# Designing a nanobody against a RelE/StbE family toxin

The target is a type II toxin-antitoxin system mRNA interferase toxin of the RelE/StbE family, from Candidatus Shapirobacteria.

Target sequence: MKVIFDTKFRKIIKKRFPKSSMVRYQFTNRLKMFIDDPKNDVLKCHKLTGKMAGLNAMSVNGDVRAIYYMKCEDVACFIDIGTHNQVYGK

Starting nanobody, numbered sequentially along the chain: QVQLQESGGGLVQAGGSLRLSCAASGRLSDNSVSGWFRQAPGKEREFVAAIDRSGSDINYADSVKGRFTISRDNAKNTVYLQMNSLKPEDTAVYYCAAWRIRGPLVVEDYWGQGTQVTVSS

Here is the predicted structure of the unmutated complex.
């Protein structure tokens, strides 16, 4: 699996999770697992429905989710990251 | 190559205080973050606190907010963890770590060997 980051994702992660935040470390570790095998059970990767149809969620920790779409068969583009409320509860 | 060495661990009564130190051998980059993790027996290693090179970007785990304070002395290349109001639940091996950030990712990390903190009731 190849991974790219949307320009807004880069801004969002810096704003919500400064470099001292554990989420930076957790996201890096989960992304390595995703690159190796996106079906790894720890990641809880799944398709979203409704207004977020066409997007997918990856678990970063108990509360934090990273949102991506498949640009092509083997390329995922990450667009958002945040707590459950920040990502889903708009 | 950077090596990290912790000191200041030990046995303390509940309600007491300890100050951990982490000295780095070698130069950490300007975009580095230094911090503390801990691991209790049978548990996964958990984040405690982190501080960037400037000292302006500080983060704590919720379980230690208001009790622990992270600080640094760049002239001594040392990071400190002041641990107050200690509880038996704080008993763990405390690991010093340093890492670099590039874009959204952590790149390159360094770890100390750990120092035991035991809080008796």
């Amino acid at each position: 699996m190849k991974v790219i980051f949307d320009t807004k994702f880069r801004k969002i992660i810096k704003k919500r999770f400064p470099k001292s935040s554990m989420v930076r470390y957790q996201f890096t570790n989960r992304l390595k697992m995703f690159i190796d095998d996106p079906k790894n059970d720890v990641l809880k990767c799944h398709k979203l429905t409704g207004k977020m149809a066409g997007l997918n969620a990856m678990s970063v920790n108990g509360d934090v989710r990273a949102i991506y779409y498949m640009k092509c068969e083997d390329v995922a583009c990450f667009i958002d990251i945040g707590t459950h409320n920040q990502v889903y509860g708009k | 190559q950077v090596q990290l060495q912790e000191s200041g661990g030990g046995l303390v009564q509940a309600g007491g205080s300890l100050r951990l130190s982490c000295a780095a051998s070698g130069r950490l980059s300007d975009n580095s973050v230094s911090g503390w993790f801990r691991q209790a027996p049978g548990k996964e290693r958990e984040f405690v606190a982190a501080i960037d090179r400037s000292g302006s970007d500080i983060n704590y785990a919720d379980s230690v907010k208001g009790r622990f304070t992270i600080s640094r002395d760049n002239a001594k290349n040392t990071v400190y963890l002041q641990m107050n109001s200690l509880k038996p639940e704080d008993t763990a091996v405390y690991y010093c770590a340093a890492w670099r950030i590039r874009g959204p990712l952590v790149v390159e990390d360094y770890w100390g060997q750990g120092t035991q903190v035991t809080v008796s009731s």

All structures and outcomes here are computed predictions, untested by experiment.

## Mutant 1

Q: Would you expect V33E/V106Q/D109M to destabilise the binder–target complex?

A: Yes, it is likely greatly destabilised. In the starting binder, V33 in CDR1 touches target K19 and S20. In CDR3, V106 lies against target Y25 and T28, while D109 hydrogen-bonds to Y25. The mutant has no reliable pose. Making the valines polar and removing the carboxylate could each do harm.

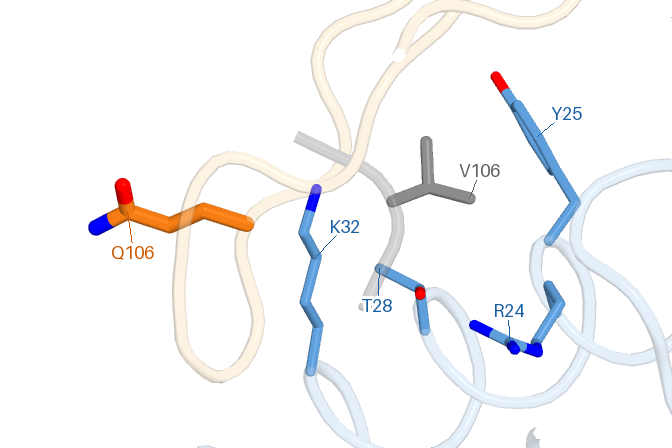
V106Q laid onto the earlier pose near target Y25 and T28, with the old side chain gray, the new one orange and target residues blue. Here and below, any dashes link polar atoms that lie close in one sampled model; the text counts only contacts that most of the models share.

## Mutant 2

Q: For D52V/L105P, which way does binding move, if at all?

A: Downward: predicted binding deteriorates. Binder D52 in CDR2 forms a salt bridge with target K19, and L105 in CDR3 fits against the hydrophobic F5, F27 and L31. Valine cannot pair with a charge, and proline shortens the side chain while constraining the backbone. Either may explain why the mutant cannot be placed with confidence.

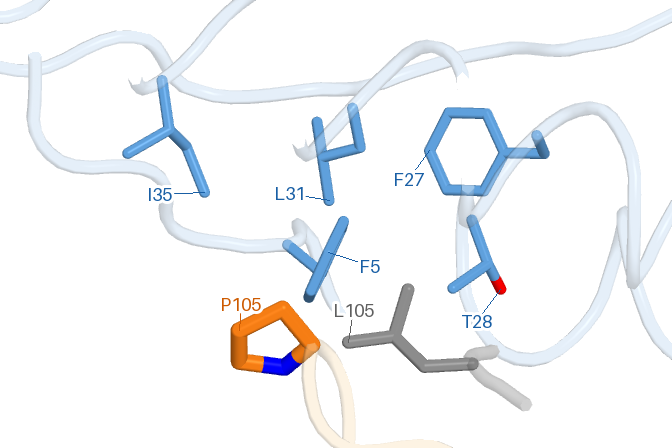
L105P laid onto the earlier pose near target F5, F27 and L31.

## Mutant 3

Q: Is V106F a gain, a loss or neutral for binding?

A: A predicted loss. Binder V106 rests on target Y25 and T28, and its backbone hydrogen-bonds to T28. With phenylalanine, no dependable pose emerges. The loop as it stands may not accommodate the ring, though no contacts are available to confirm that.

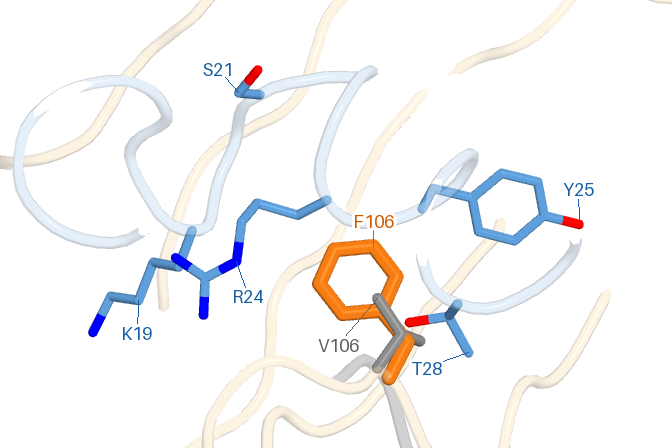
V106F with target R24, Y25 and T28.

## Mutant 4

Q: Were the binder to carry N59Q/D109Y, how would it fare against the best design so far?

A: Likely far worse. Binder N59 in CDR2 touches target S20, and D109 hydrogen-bonds to target Y25. The mutant's placement is uncertain. Glutamine only lengthens an amide, whereas tyrosine replaces a small acid with a large ring, so D109Y is the more natural suspect, although it is not tested alone.

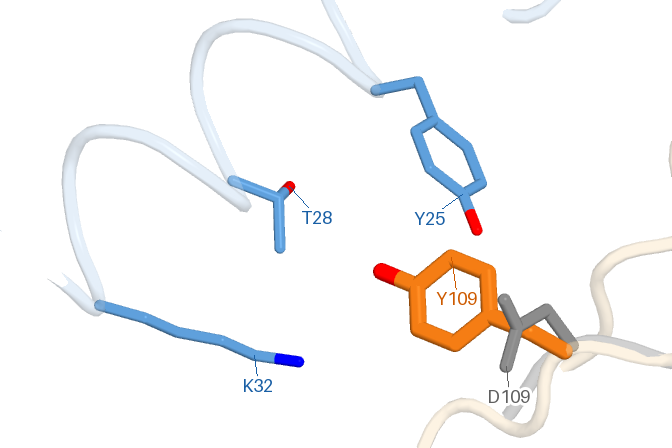
D109Y laid onto the earlier pose near target Y25, T28 and K32.

## Mutant 5

Q: Would you expect A50H to destabilise the complex?

A: Yes, likely by a large margin. Binder A50 in CDR2 sits against S20 in a target loop, and histidine leaves the binder without a trustworthy pose. This suggests that a space suited to a methyl group has no room for a ring.

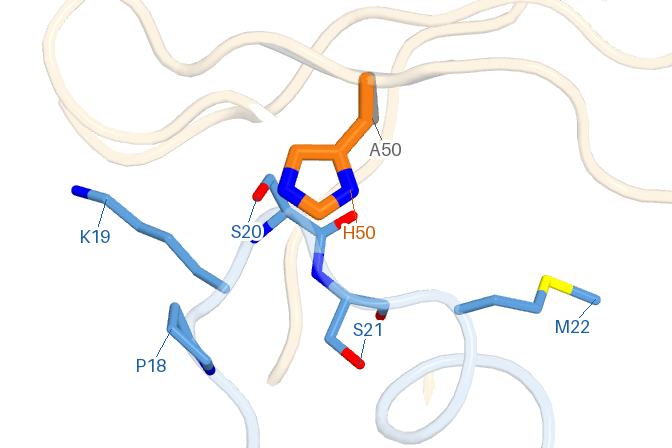
A50H laid onto the earlier pose beside the target stretch from P18 to M22.

## Mutant 6

Q: In which direction, if any, does I101F/P104V/D109E shift binding?

A: Upward: predicted binding improves. In CDR3, F101 keeps the isoleucine's contacts with target K19 and R24. V104 retains target F5 and I13, trades F9 for R10, and adds a backbone hydrogen bond to R24, perhaps helped by the backbone NH that proline lacks. The longer E109 preserves the hydrogen bond to target Y25 and also leans against it. Their separate contributions are unknown, and all three swaps carry forward.

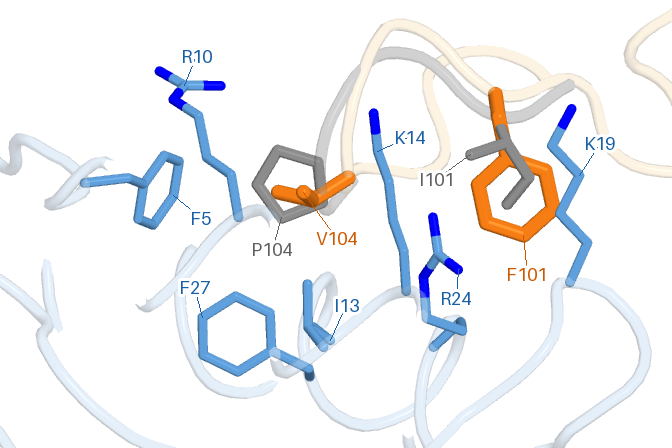
P104V and I101F with target F5, R10, I13, K19 and R24.

## Mutant 7

Q: How would you label N59D/F101R: gain, loss or neutral?

A: A large predicted loss, with no convincing pose. Binder N59 touches target S20, and F101 lies along target K19 and R24. Arginine would put a positive charge beside those positive residues, a plausible source of repulsion. The new acid at 59 may contribute too.

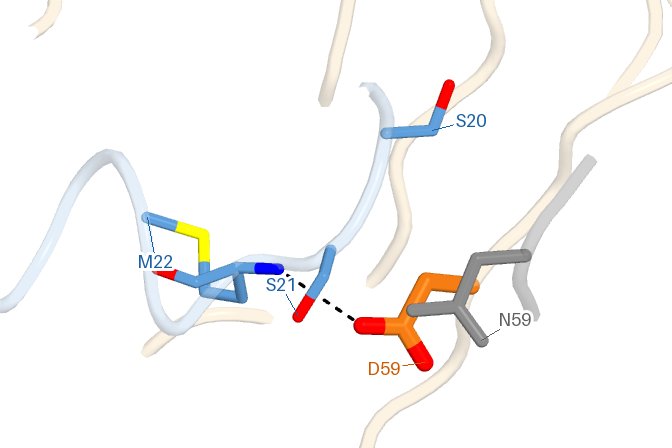
N59D near target S20, S21 and M22.

## Mutant 8

Q: Were the best design so far to carry V106F, how would it fare?

A: Likely better. Like the valine, binder F106 contacts target Y25 and T28 and keeps the backbone hydrogen bond to T28. Elsewhere, binder V33 gains contact with target S20, D57 adds a backbone hydrogen bond to S20, and framework F37 shifts from target M22 to Y25.

The same swap was unfavorable in mutant 3, so its value depends on I101F/P104V/D109E. Those changes may let the loop present a broad ring to the target helix. F106 is kept.

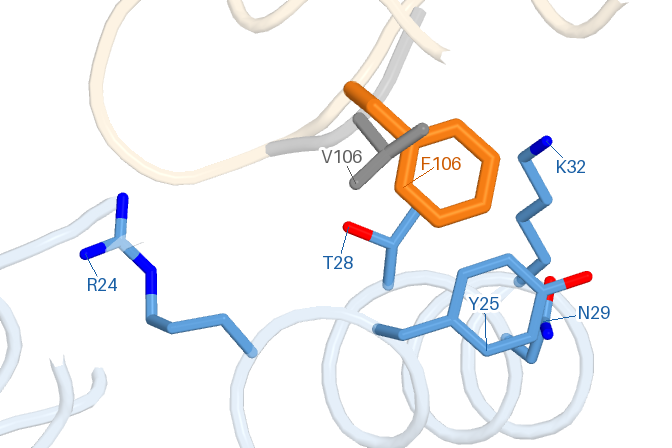
V106F with target Y25, T28, N29 and K32.

## Mutant 9

Q: Would you expect D57N/V104L/L105V to destabilise the complex?

A: No, stability likely stays about the same. In CDR2, binder D57 is hydrogen-bonded to target S20 and the K19–S20 backbone, whereas N57 keeps only its backbone bond to S20. L104 adds target F9, K14 and a backbone bond to R24, but leaves F27, and binder G103 loses its own bond to R24. The smaller V105 holds target F27 and T28 but gives up F5 and L31. Gains and losses may cancel, and none of the swaps is kept.

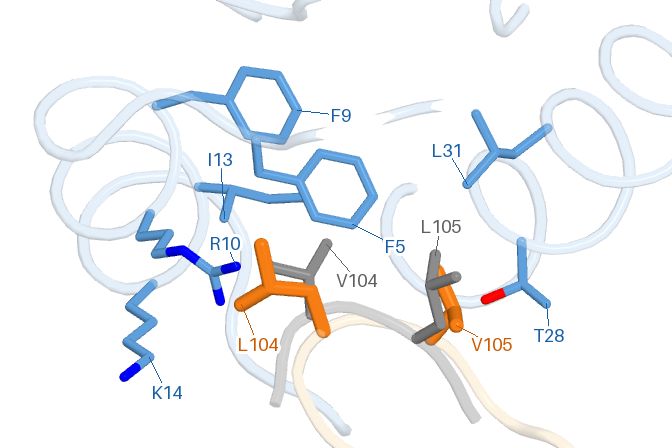
V104L and L105V with target F5, F9, I13, T28 and L31.

## Mutant 10

Q: For D57I/F101Y/E109K, which way does binding move, if at all?

A: Sharply downward: predicted binding deteriorates, and the pose is unresolved. Isoleucine cannot make binder D57's side-chain hydrogen bonds to the target loop. Lysine reverses the charge of E109, the partner of target Y25. Tyrosine only adds a hydroxyl to the ring beside target K19 and R24, making it the mildest change, though blame cannot be assigned.

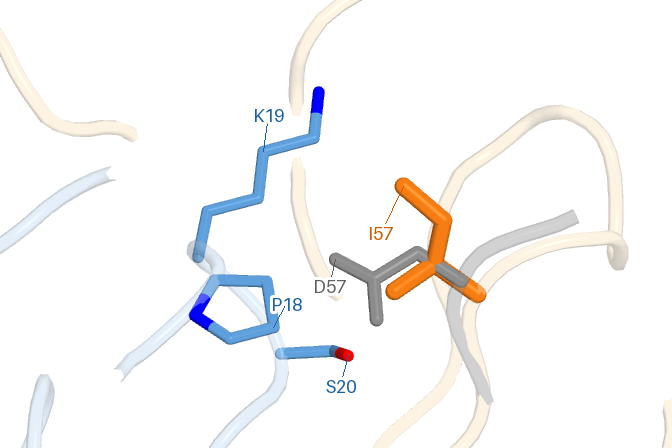
D57I near target P18, K19 and S20.

## Mutant 11

Q: Is S32T/N59Q/F101Y a gain, a loss or neutral?

A: A predicted gain. Binder Y101 keeps the contacts with target K19 and R24 and adds a hydrogen bond to the Y25 backbone, presumably through its hydroxyl. Q59 touches target S20 and S21 as asparagine did, and CDR1 position 32 has no lasting target contact before or after. Binder F37 regains target M22 and D52 makes a backbone bond to S20, while G103 loses its bond to R24.

The tyrosine is an appealing explanation, but is not isolated. All three swaps carry forward, which suggests that N59Q and F101Y were not the main trouble in mutants 4 and 10.

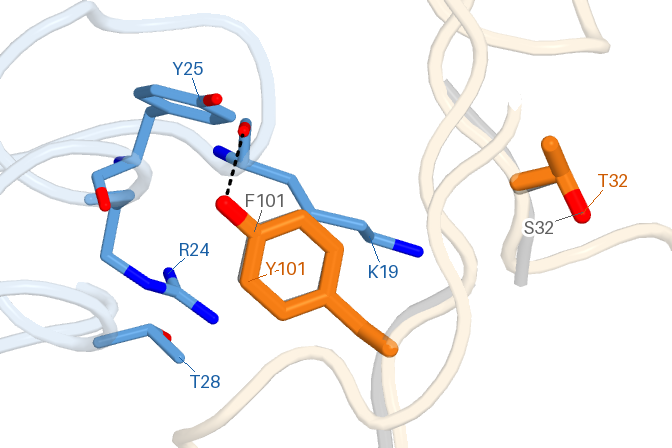
F101Y and S32T, with target K19, R24, Y25 and T28.

## Mutant 12

Q: How would a binder with Y101F/F106Q compare with the best design so far?

A: Likely far worse, with no clear binding position. The swaps remove binder Y101's hydroxyl near the target Y25 backbone and put a flexible amide where F106 covers Y25 and T28. Since F101 served in earlier best designs, losing the ring at 106 is probably the greater cost.

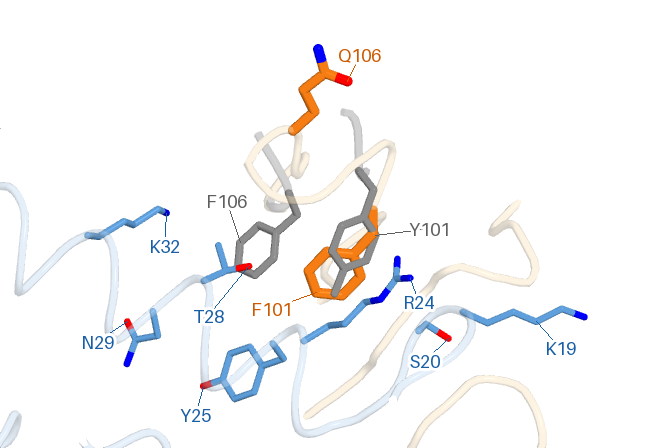
Y101F and F106Q with target K19, R24, Y25 and T28.

## Mutant 13

Q: Would you expect F106I to destabilise the complex?

A: Yes, it is likely greatly destabilised. Binder I106 still touches target Y25 and T28 but loses the backbone hydrogen bond to T28, which now bonds to V104's backbone. V104 loses target I13, and L105 loses F5 and F27. In this version of CDR3, the ring appears to help seat its neighbors, so hydrophobicity alone is not enough.

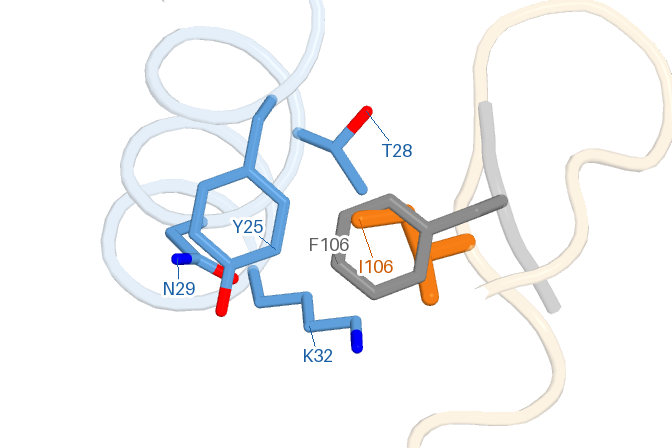
F106I with target Y25, T28, N29 and K32.

## Mutant 14

Q: In which direction, if any, does V104N shift binding?

A: Steeply downward: predicted binding deteriorates. Binder V104 nestles among target F5, R10, I13 and F27, while asparagine only grazes that area. F106 picks up target N29, but E109 no longer leans on Y25. An amide is probably a poor match for this largely nonpolar patch, which accepts proline, valine and leucine.

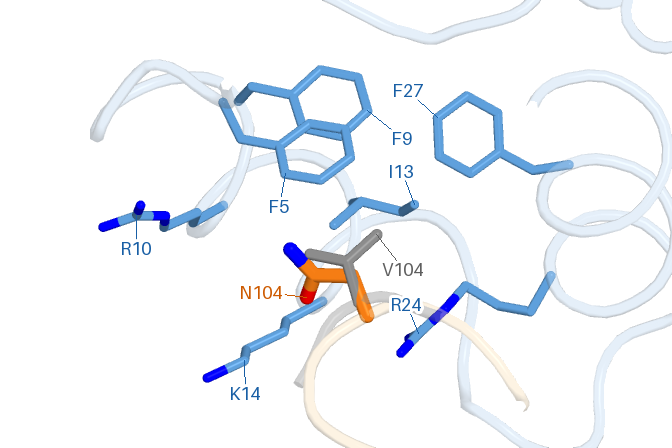
V104N with target F5, R10, I13 and F27.

## Mutant 15

Q: How would you label Y101D/F106L: gain, loss or neutral?

A: A large predicted loss. Binder D101 forms a salt bridge with target R24 and still touches K19, but loses the bond to the Y25 backbone. L106 keeps its backbone bond to target T28, while its side chain moves from Y25 and T28 to R24 and Y25. Binder D52 gains a salt bridge to K19 and G103 a backbone bond to R24, yet W99 and E109 stop resting against Y25. The new charge pairs apparently cannot make up for the missing rings.

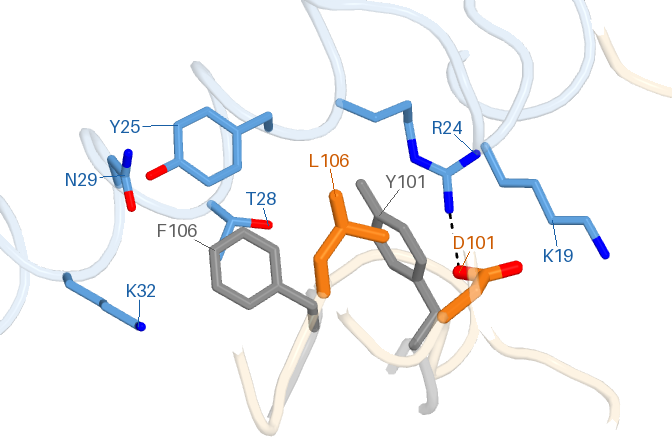
F106L and Y101D with target K19, R24, Y25 and T28.

## Mutant 16

Q: Were the binder to carry D30S/L105I, how would it fare against the best design so far?

A: Likely better. Binder position 30 in CDR1 has no persistent target contact as either residue. I105 keeps target F27 and T28 but gives up the leucine's contacts with F5 and L31. The contacts do not explain the improvement, and neither swap is tested alone. Both are kept.

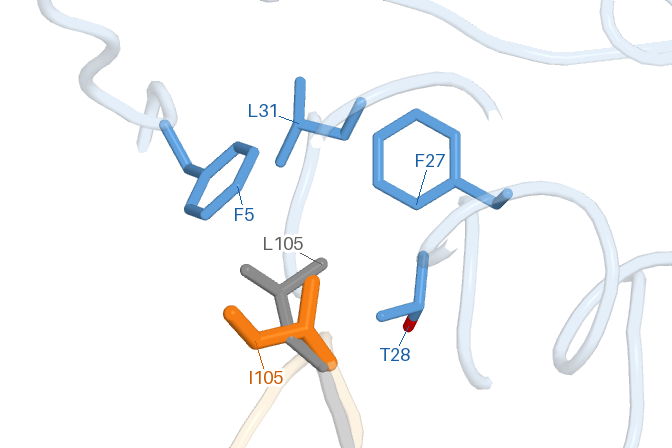
L105I with target F5, F27, T28 and L31.

## The resulting design and what the target wants

Mutant 16 is the best design overall. It carries D30S/S32T/N59Q/I101Y/P104V/L105I/V106F/D109E, has a confidently modelled interface and is predicted to bind far better than the start.

Final sequence: QVQLQESGGGLVQAGGSLRLSCAASGRLSSNTVSGWFRQAPGKEREFVAAIDRSGSDIQYADSVKGRFTISRDNAKNTVYLQMNSLKPEDTAVYYCAAWRYRGVIFVEEYWGQGTQVTVSS

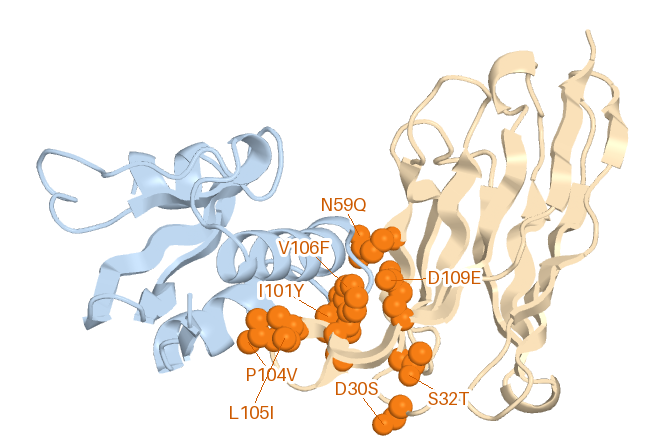
The whole final complex, with the target pale blue, the binder pale orange and side chains that differ from the start as orange spheres.

The predictions favor a CDR3 that covers the target helix around R24, Y25 and T28. Binder position 106 does best with phenylalanine once the surrounding swaps are present. Position 101 suits an aromatic residue, with tyrosine reaching both target K19 and the helix backbone. Positions 104 and 105 favor aliphatic side chains: valine facing target F5, R10 and I13, and isoleucine facing F27 and T28. Binder F37, W99 and an acidic residue at 109 gather around target Y25.

At the target's K19–S21 loop, the favored designs keep a small A50, hydrogen-bonding D52 and D57, an amide at 59 and V33. Framework F37 and F47 cover neighboring target M22.

The clearest things to avoid, each from a single swap, are a bulky histidine at binder position 50, a polar asparagine at 104 and isoleucine in place of the ring at 106. Charge at 101, proline at 105 and loss of the acid at 109 also look unfavorable, though they appear only alongside other changes.